Student: The target is the cyclophilin TM1367-like domain-containing protein from Pseudomonadota.

Target sequence: MRKLKISVGKVHLEVELLDTPTADAIYAAAPFESRAATWDGEVYFTIPVKAEREADARAVVELGELAYRVEGEAVVIAFAPTPASVGDEIRLAAPENIWAKGPVEPHAMLKIEPGELVKVEPVSA

Starting minibinder: QNYYEEAEKIYEAAKKYVEEKLEETGDKEKYEKVLKYMEQLYKQAINGYGYPQFVFLIEELVKLLQ

Tutor: None of these binders has been made or tested, so every structure and binding effect is a prediction.

Student: What does Asn2Ser/Leu22Ala/Pro52Lys do to the binder?

Tutor: Asn2 and Leu22, in helix 1, have no lasting contact with the target, while the loop residue Pro52 rests against target Gly72. Predicted affinity rises, making this mutant the current lead. Lys52 reaches target Thr46, Gly72 and Glu73, forming a salt bridge with the glutamate. That charge pairing may help, though the three mutations cannot be credited separately.

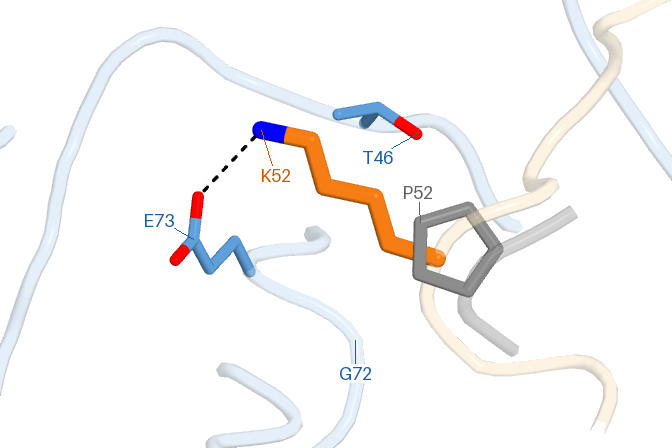
Pro52Lys beside target Thr46, Gly72 and Glu73, with the old side chain gray, the new one orange and target residues blue. Throughout, dashed lines are the polar contacts of just the one model drawn; the text goes by what most predictions agree on, which may be fewer bonds.

Student: How about Tyr37His/Tyr49Leu/Gln66Asn?

Tutor: Tyr37, in helix 2, touches target Asp40 and Pro83 and hydrogen-bonds to the aspartate. Loop residue Tyr49 covers target Arg35, Ala37, Pro114 and Gly115, and Gln66 is off the interface. Predicted affinity is essentially unchanged, so the lead stays. His37 keeps both neighbors without the hydrogen bond, and Leu49 keeps only Pro114 and Gly115, suggesting neither tyrosine is essential.

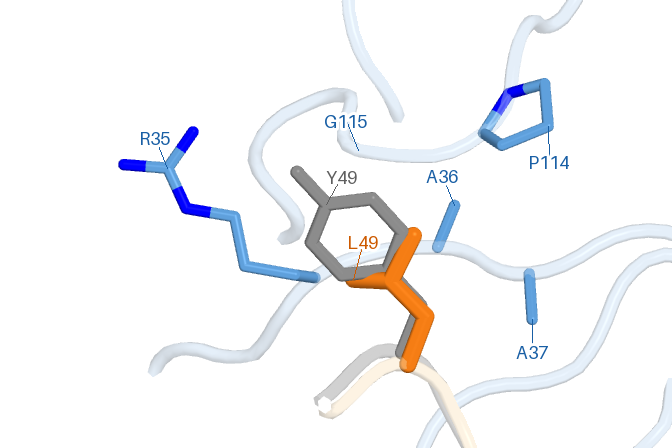
Tyr49Leu with target Arg35, Ala37, Pro114 and Gly115.

Student: And Gln44Arg?

Tutor: The binder's Gln44, in helix 2, lies against target Ala37 and Pro114 and hydrogen-bonds to target Tyr44 and the backbone of Thr38. Predicted affinity falls sharply, and the mutation is dropped. The mutant has no reliable binding arrangement to inspect. Arginine may be too long here, and its side chain cannot accept hydrogen bonds as an amide does.

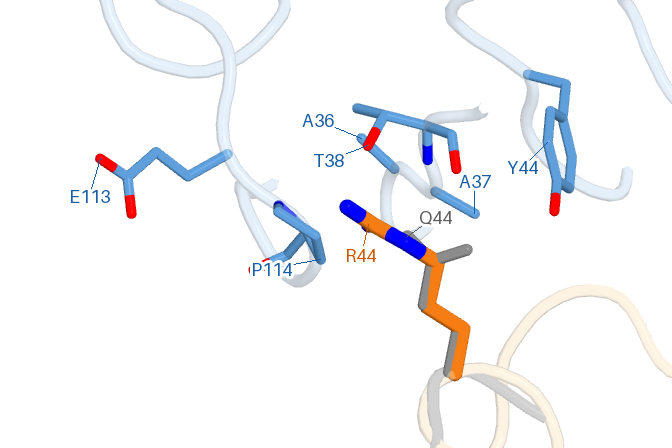
Gln44Arg overlaid on the lead's pose, near target Ala37, Thr38, Tyr44 and Pro114.

Student: What happens with Glu60Asp?

Tutor: Glu60, in helix 3, leans on target Ala93. Shortening it brings a large fall in predicted affinity, so it is not kept. The binder's placement becomes uncertain. Since the charge is the same, lost reach or aspartate's poorer fit in helices may be responsible.

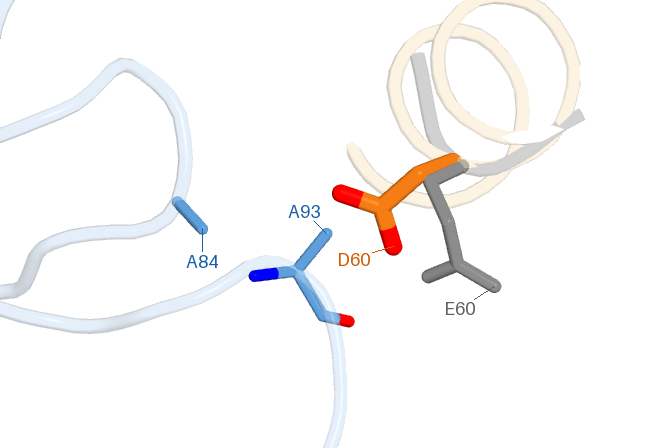
Glu60Asp near target Ala84 and Ala93.

Student: What about Tyr49Leu/Lys52His/Leu57Tyr?

Tutor: Tyr49 spans the target patch from Arg35 to Gly115, Lys52 pairs with target Glu73, and Leu57, in helix 3, meets target Trp39. Predicted affinity falls, and the lead stands. Leu49 again covers less, and His52 keeps only Gly72. Tyr57 adds target Tyr44, Arg69 and Ala93, with hydrogen bonds to Glu42 and Arg69, while the binder's Gln53 shifts. Crowding or the lost salt bridge could outweigh those additions.

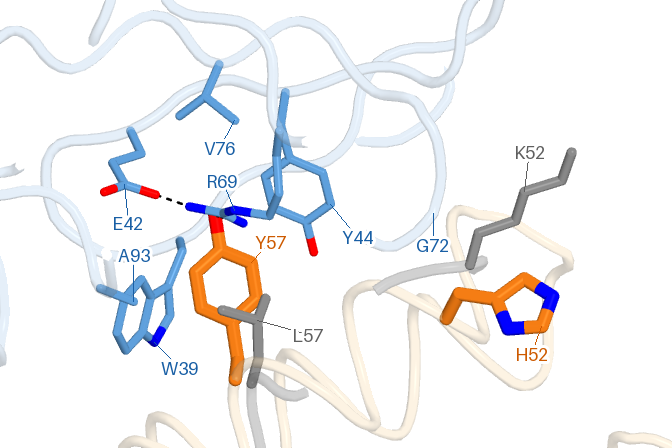
Leu57Tyr and Lys52His with target Trp39, Glu42, Tyr44, Arg69 and Gly72.

Student: How does Tyr37His/Tyr49Leu/Val55Pro/Glu60Lys fare?

Tutor: The tyrosines hold the same patches as before, Val55 in helix 3 is clear of the target, and Glu60 touches target Ala93. Here predicted affinity rises, and all four mutations enter the lead. His37 and Leu49 make their earlier contacts, Pro55 makes none, and Lys60 retains Ala93. Because the first two were in a neutral mutant, the others are likelier contributors. Proline can suit a helix's first turn, and lysine preserves length, but neither is isolated.

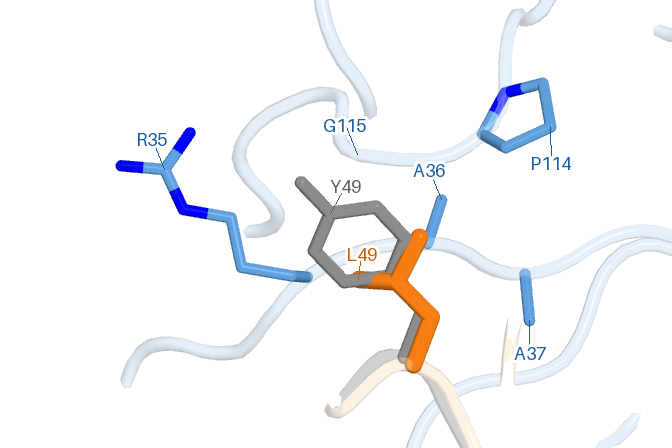
Tyr49Leu beside target Arg35, Ala37, Pro114 and Gly115.

Student: What does Gly50Leu do?

Tutor: Gly50, in the binder's loop, only grazes target Ala37, Tyr44 and Thr46. The result is a fall in predicted affinity, so glycine stays. Leu50 reaches target Tyr44, but the binder's Gln40 and Gln44 lose hydrogen bonds to target Thr38, and Lys52 approaches the like-charged target Lys50. The added bulk probably disturbs how the binder sits.

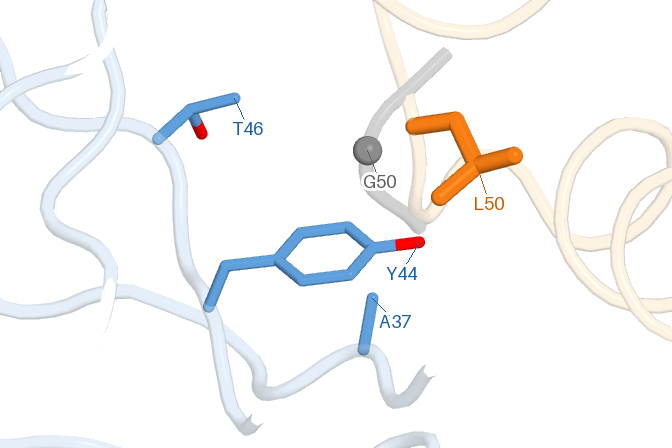
Gly50Leu with target Ala37, Tyr44 and Thr46.

Student: And Gln53Phe?

Tutor: Gln53, at the start of helix 3, nestles among target Tyr44, Gly72 and Ala74. Predicted affinity falls steeply, and the lead is unchanged. Phe53 keeps those neighbors and adds Glu71, but the binder's Phe56 loses target Arg69, Leu57 loses target Tyr44, and Gln44 loses a hydrogen bond to Thr38. The ring seems to push its neighbors out of place.

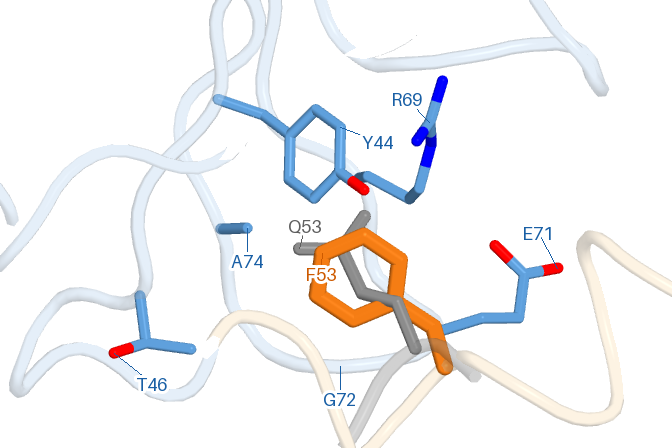
Gln53Phe among target Tyr44, Glu71, Gly72 and Ala74.

Student: What comes of Leu41Ala/Gln44Trp/Lys52Leu/Leu57Phe?

Tutor: Leu41, in helix 2, brushes target Trp39 and Tyr44, and Leu57 rests on both. Gln44 hydrogen-bonds to target Thr38, and Lys52 pairs with target Glu73. This mutant is discarded after a large fall in predicted affinity. No dependable complex emerges. Removing polar partners while adding bulky rings is a plausible cause, but no single mutation can be blamed.

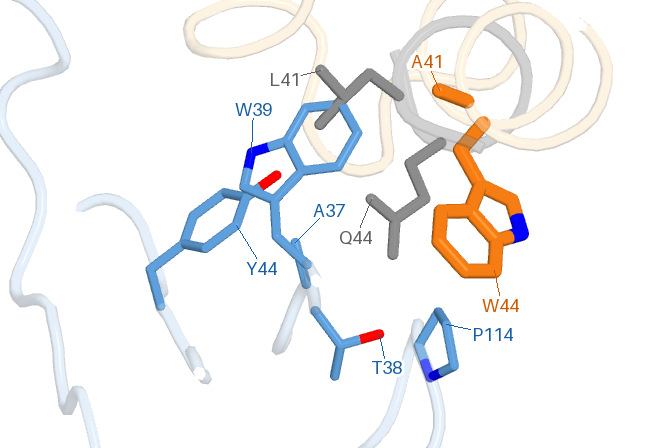
Gln44Trp and Leu41Ala near target Ala37, Thr38, Trp39, Tyr44 and Pro114.

Student: How about Gln40Asn?

Tutor: Gln40, in helix 2, hydrogen-bonds to the side chain and backbone of target Thr38. Predicted affinity rises, and Asn40 joins the lead. It makes no persistent target contact, and Gln44 also loses a bond to Thr38, while Gln53 gains one to target Thr46. The binder may settle more favorably, though the contacts do not fully explain the gain.

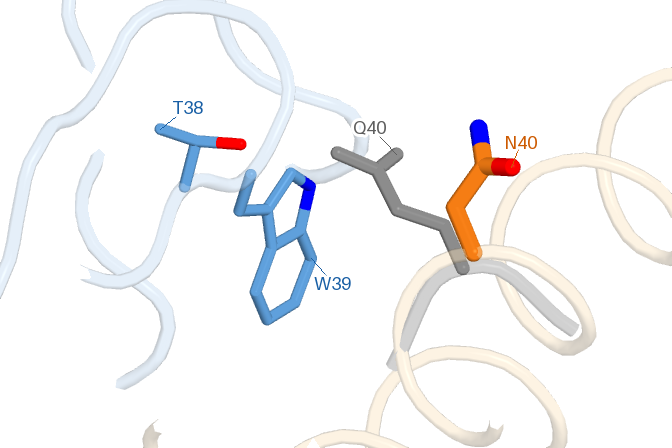
Gln40Asn beside target Thr38 and Trp39.

Student: What about Leu41Arg/Gln44Asp/Gln53Asp/Leu64Ile?

Tutor: Leu41 skims target Thr38 and Tyr44, and Gln44 bonds to the Thr38 backbone. Gln53 bonds to target Thr46 and the Gly72 backbone, and Leu64, in helix 3, covers target Pro83 and Ala84. Predicted affinity falls heavily, so none is carried forward. Arg41 hydrogen-bonds to target Tyr44 and Asp53 forms a salt bridge with Arg69, but Asp44 hardly reaches the target and Ile64 loses Ala84. The new bonds apparently cannot make up for the losses, including both glutamines' hydrogen bonds.

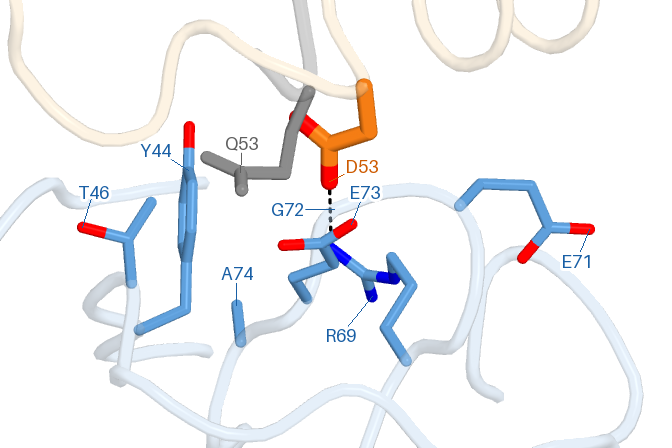
Gln53Asp with target Thr46, Arg69, Glu71 and Gly72.

Student: And Leu49Val?

Tutor: Leu49 lies against target Pro114 and Gly115. With valine, predicted affinity rises, giving a new lead. Val49 keeps Gly115 and trades Pro114 for target Ala37. A compact hydrophobic group may fit more snugly against these small residues.

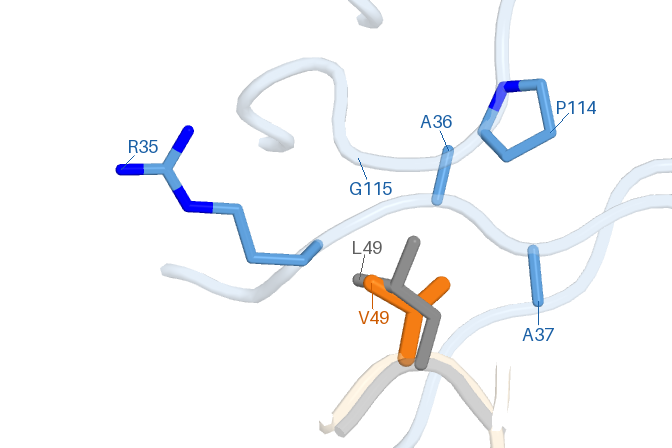
Leu49Val near target Ala37, Pro114 and Gly115.

Student: What does Gln53Pro do?

Tutor: Gln53 touches target Tyr44, Gly72 and Ala74, hydrogen-bonding to Thr46 and the Gly72 backbone. There is a fall in predicted affinity, and glutamine stays. Pro53 keeps Tyr44 and Gly72 but loses Ala74 and the hydrogen bonds, which probably matters more than Lys52 regaining its salt bridge with target Glu73.

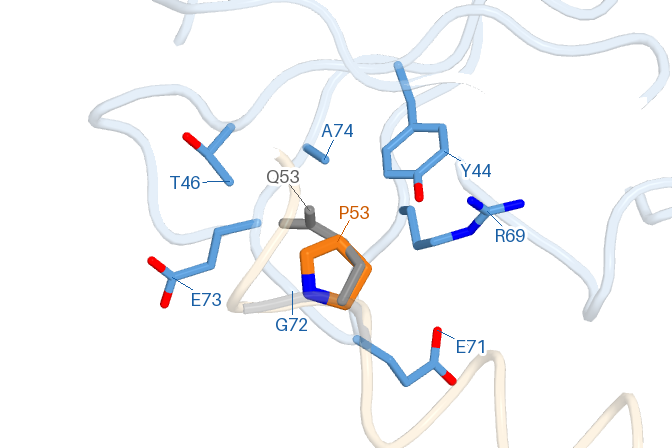
Gln53Pro with target Tyr44, Thr46, Gly72 and Ala74.

Student: How does Leu64Val fare?

Tutor: In the current lead, Leu64 rests on target Ala84. Predicted affinity falls a long way, so the lead holds. Val64 only brushes target Pro83. A shorter, beta-branched side chain likely cannot reach Ala84, which Ile64 also failed to do.

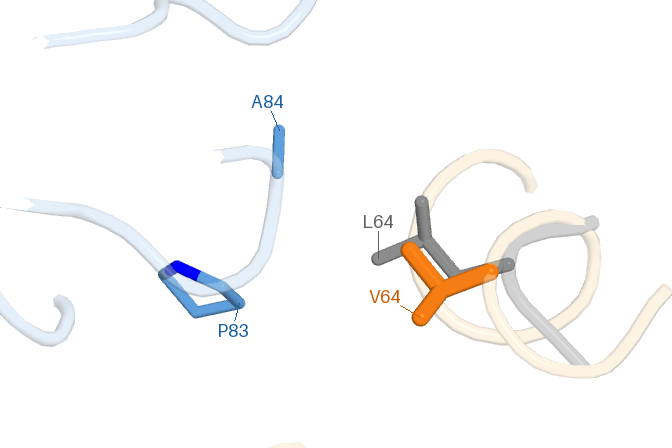
Leu64Val beside target Pro83 and Ala84.

Student: What about Tyr4Glu?

Tutor: Tyr4 sits in helix 1, away from the target. Predicted affinity rises, and this mutant becomes the lead. Glu4 is also off the interface, so contacts offer no explanation. Glutamate near a helix's amino end can stabilize it, which might contribute.

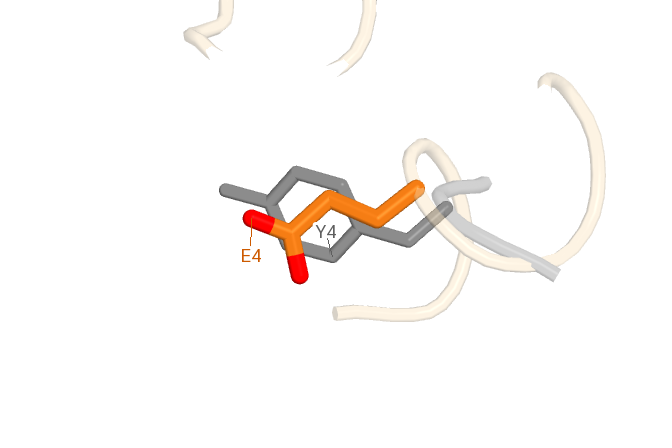
Tyr4Glu, with no target residue close enough to draw.

Student: And Gln53Ile?

Tutor: Gln53 still sits among target Tyr44, Gly72 and Ala74, bonded to Thr46 and the Gly72 backbone. The fall in predicted affinity is large, and the mutation is rejected. Ile53 touches the same trio without the hydrogen bonds, and the binder's Lys52 loses Gly72. Filling the space is apparently not enough.

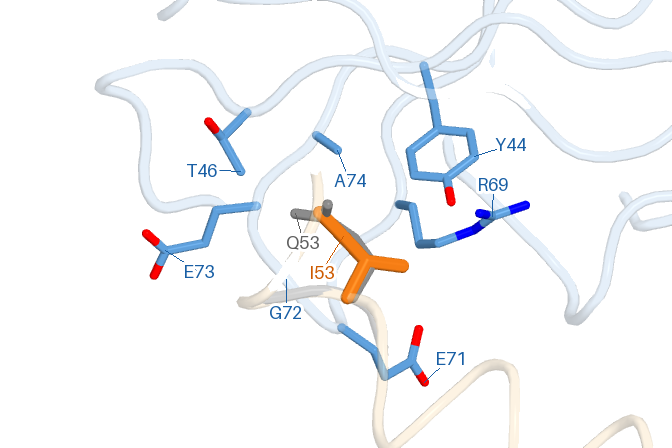
Gln53Ile among target Tyr44, Thr46, Gly72 and Ala74.

Student: What happens with Gln53Arg?

Tutor: It replaces that same glutamine, with its bonds to target Thr46 and Gly72. Predicted affinity falls sharply, leaving the lead as it is. The mutant cannot be placed on the target with any certainty. Arginine can donate hydrogen bonds, but it may be too long, and its charge may clash with target Arg69.

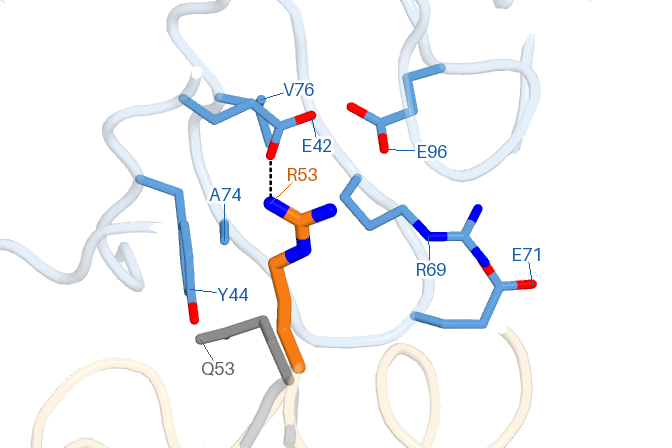
Gln53Arg near target Glu42, Tyr44, Arg69 and Glu71.

Student: Which design is best overall?

Tutor: The current lead, Asn2Ser/Tyr4Glu/Leu22Ala/Tyr37His/Gln40Asn/Tyr49Val/Pro52Lys/Val55Pro/Glu60Lys relative to the start. Its predicted affinity is far higher, and its interface is modelled with confidence.

Final sequence: QSYEEEAEKIYEAAKKYVEEKAEETGDKEKYEKVLKHMENLYKQAINGVGYKQFPFLIEKLVKLLQ

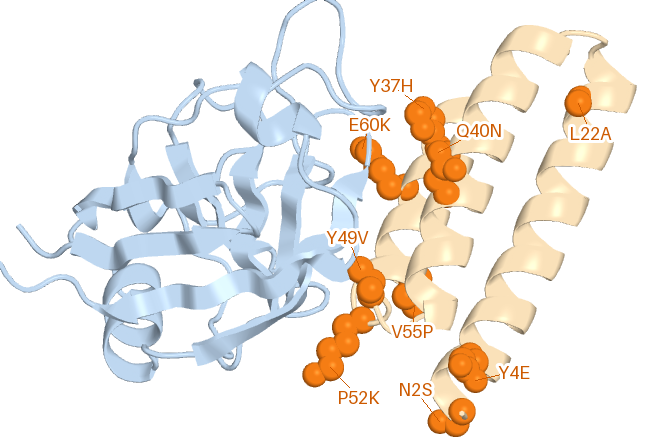
The whole final complex, with the target pale blue, the binder pale orange and side chains that differ from the start as orange spheres.

Student: So what does this target want from a binder?

Tutor: The predictions favor two neutral amides: the binder's Gln44, bonding to the target's Thr38 backbone, and Gln53, bonding to Thr46 and the Gly72 backbone. Every mutant that replaces either has lower predicted affinity.

Around them, the favored design is largely hydrophobic. Leu41, Leu57 and Leu61 meet target Trp39, and Phe56 lies across target Arg69, Glu71, Ala93 and Ala94, though none is varied alone. Position 64 favors leucine's reach to target Ala84, and position 49 a compact valine against target Ala37 and Gly115. Position 60 seems to need a long side chain of either charge beside target Ala93. His37 suffices by target Asp40 and Pro83, and Lys52 suits the area around target Thr46 and Gly72, although its salt bridge comes and goes. Asparagine is preferred to glutamine at binder position 40.

The predictions argue against bulk at binder position 50, shortening at 60 or 64, and charged or hydrophobic replacements for Gln44 and Gln53, even when they bring new contacts.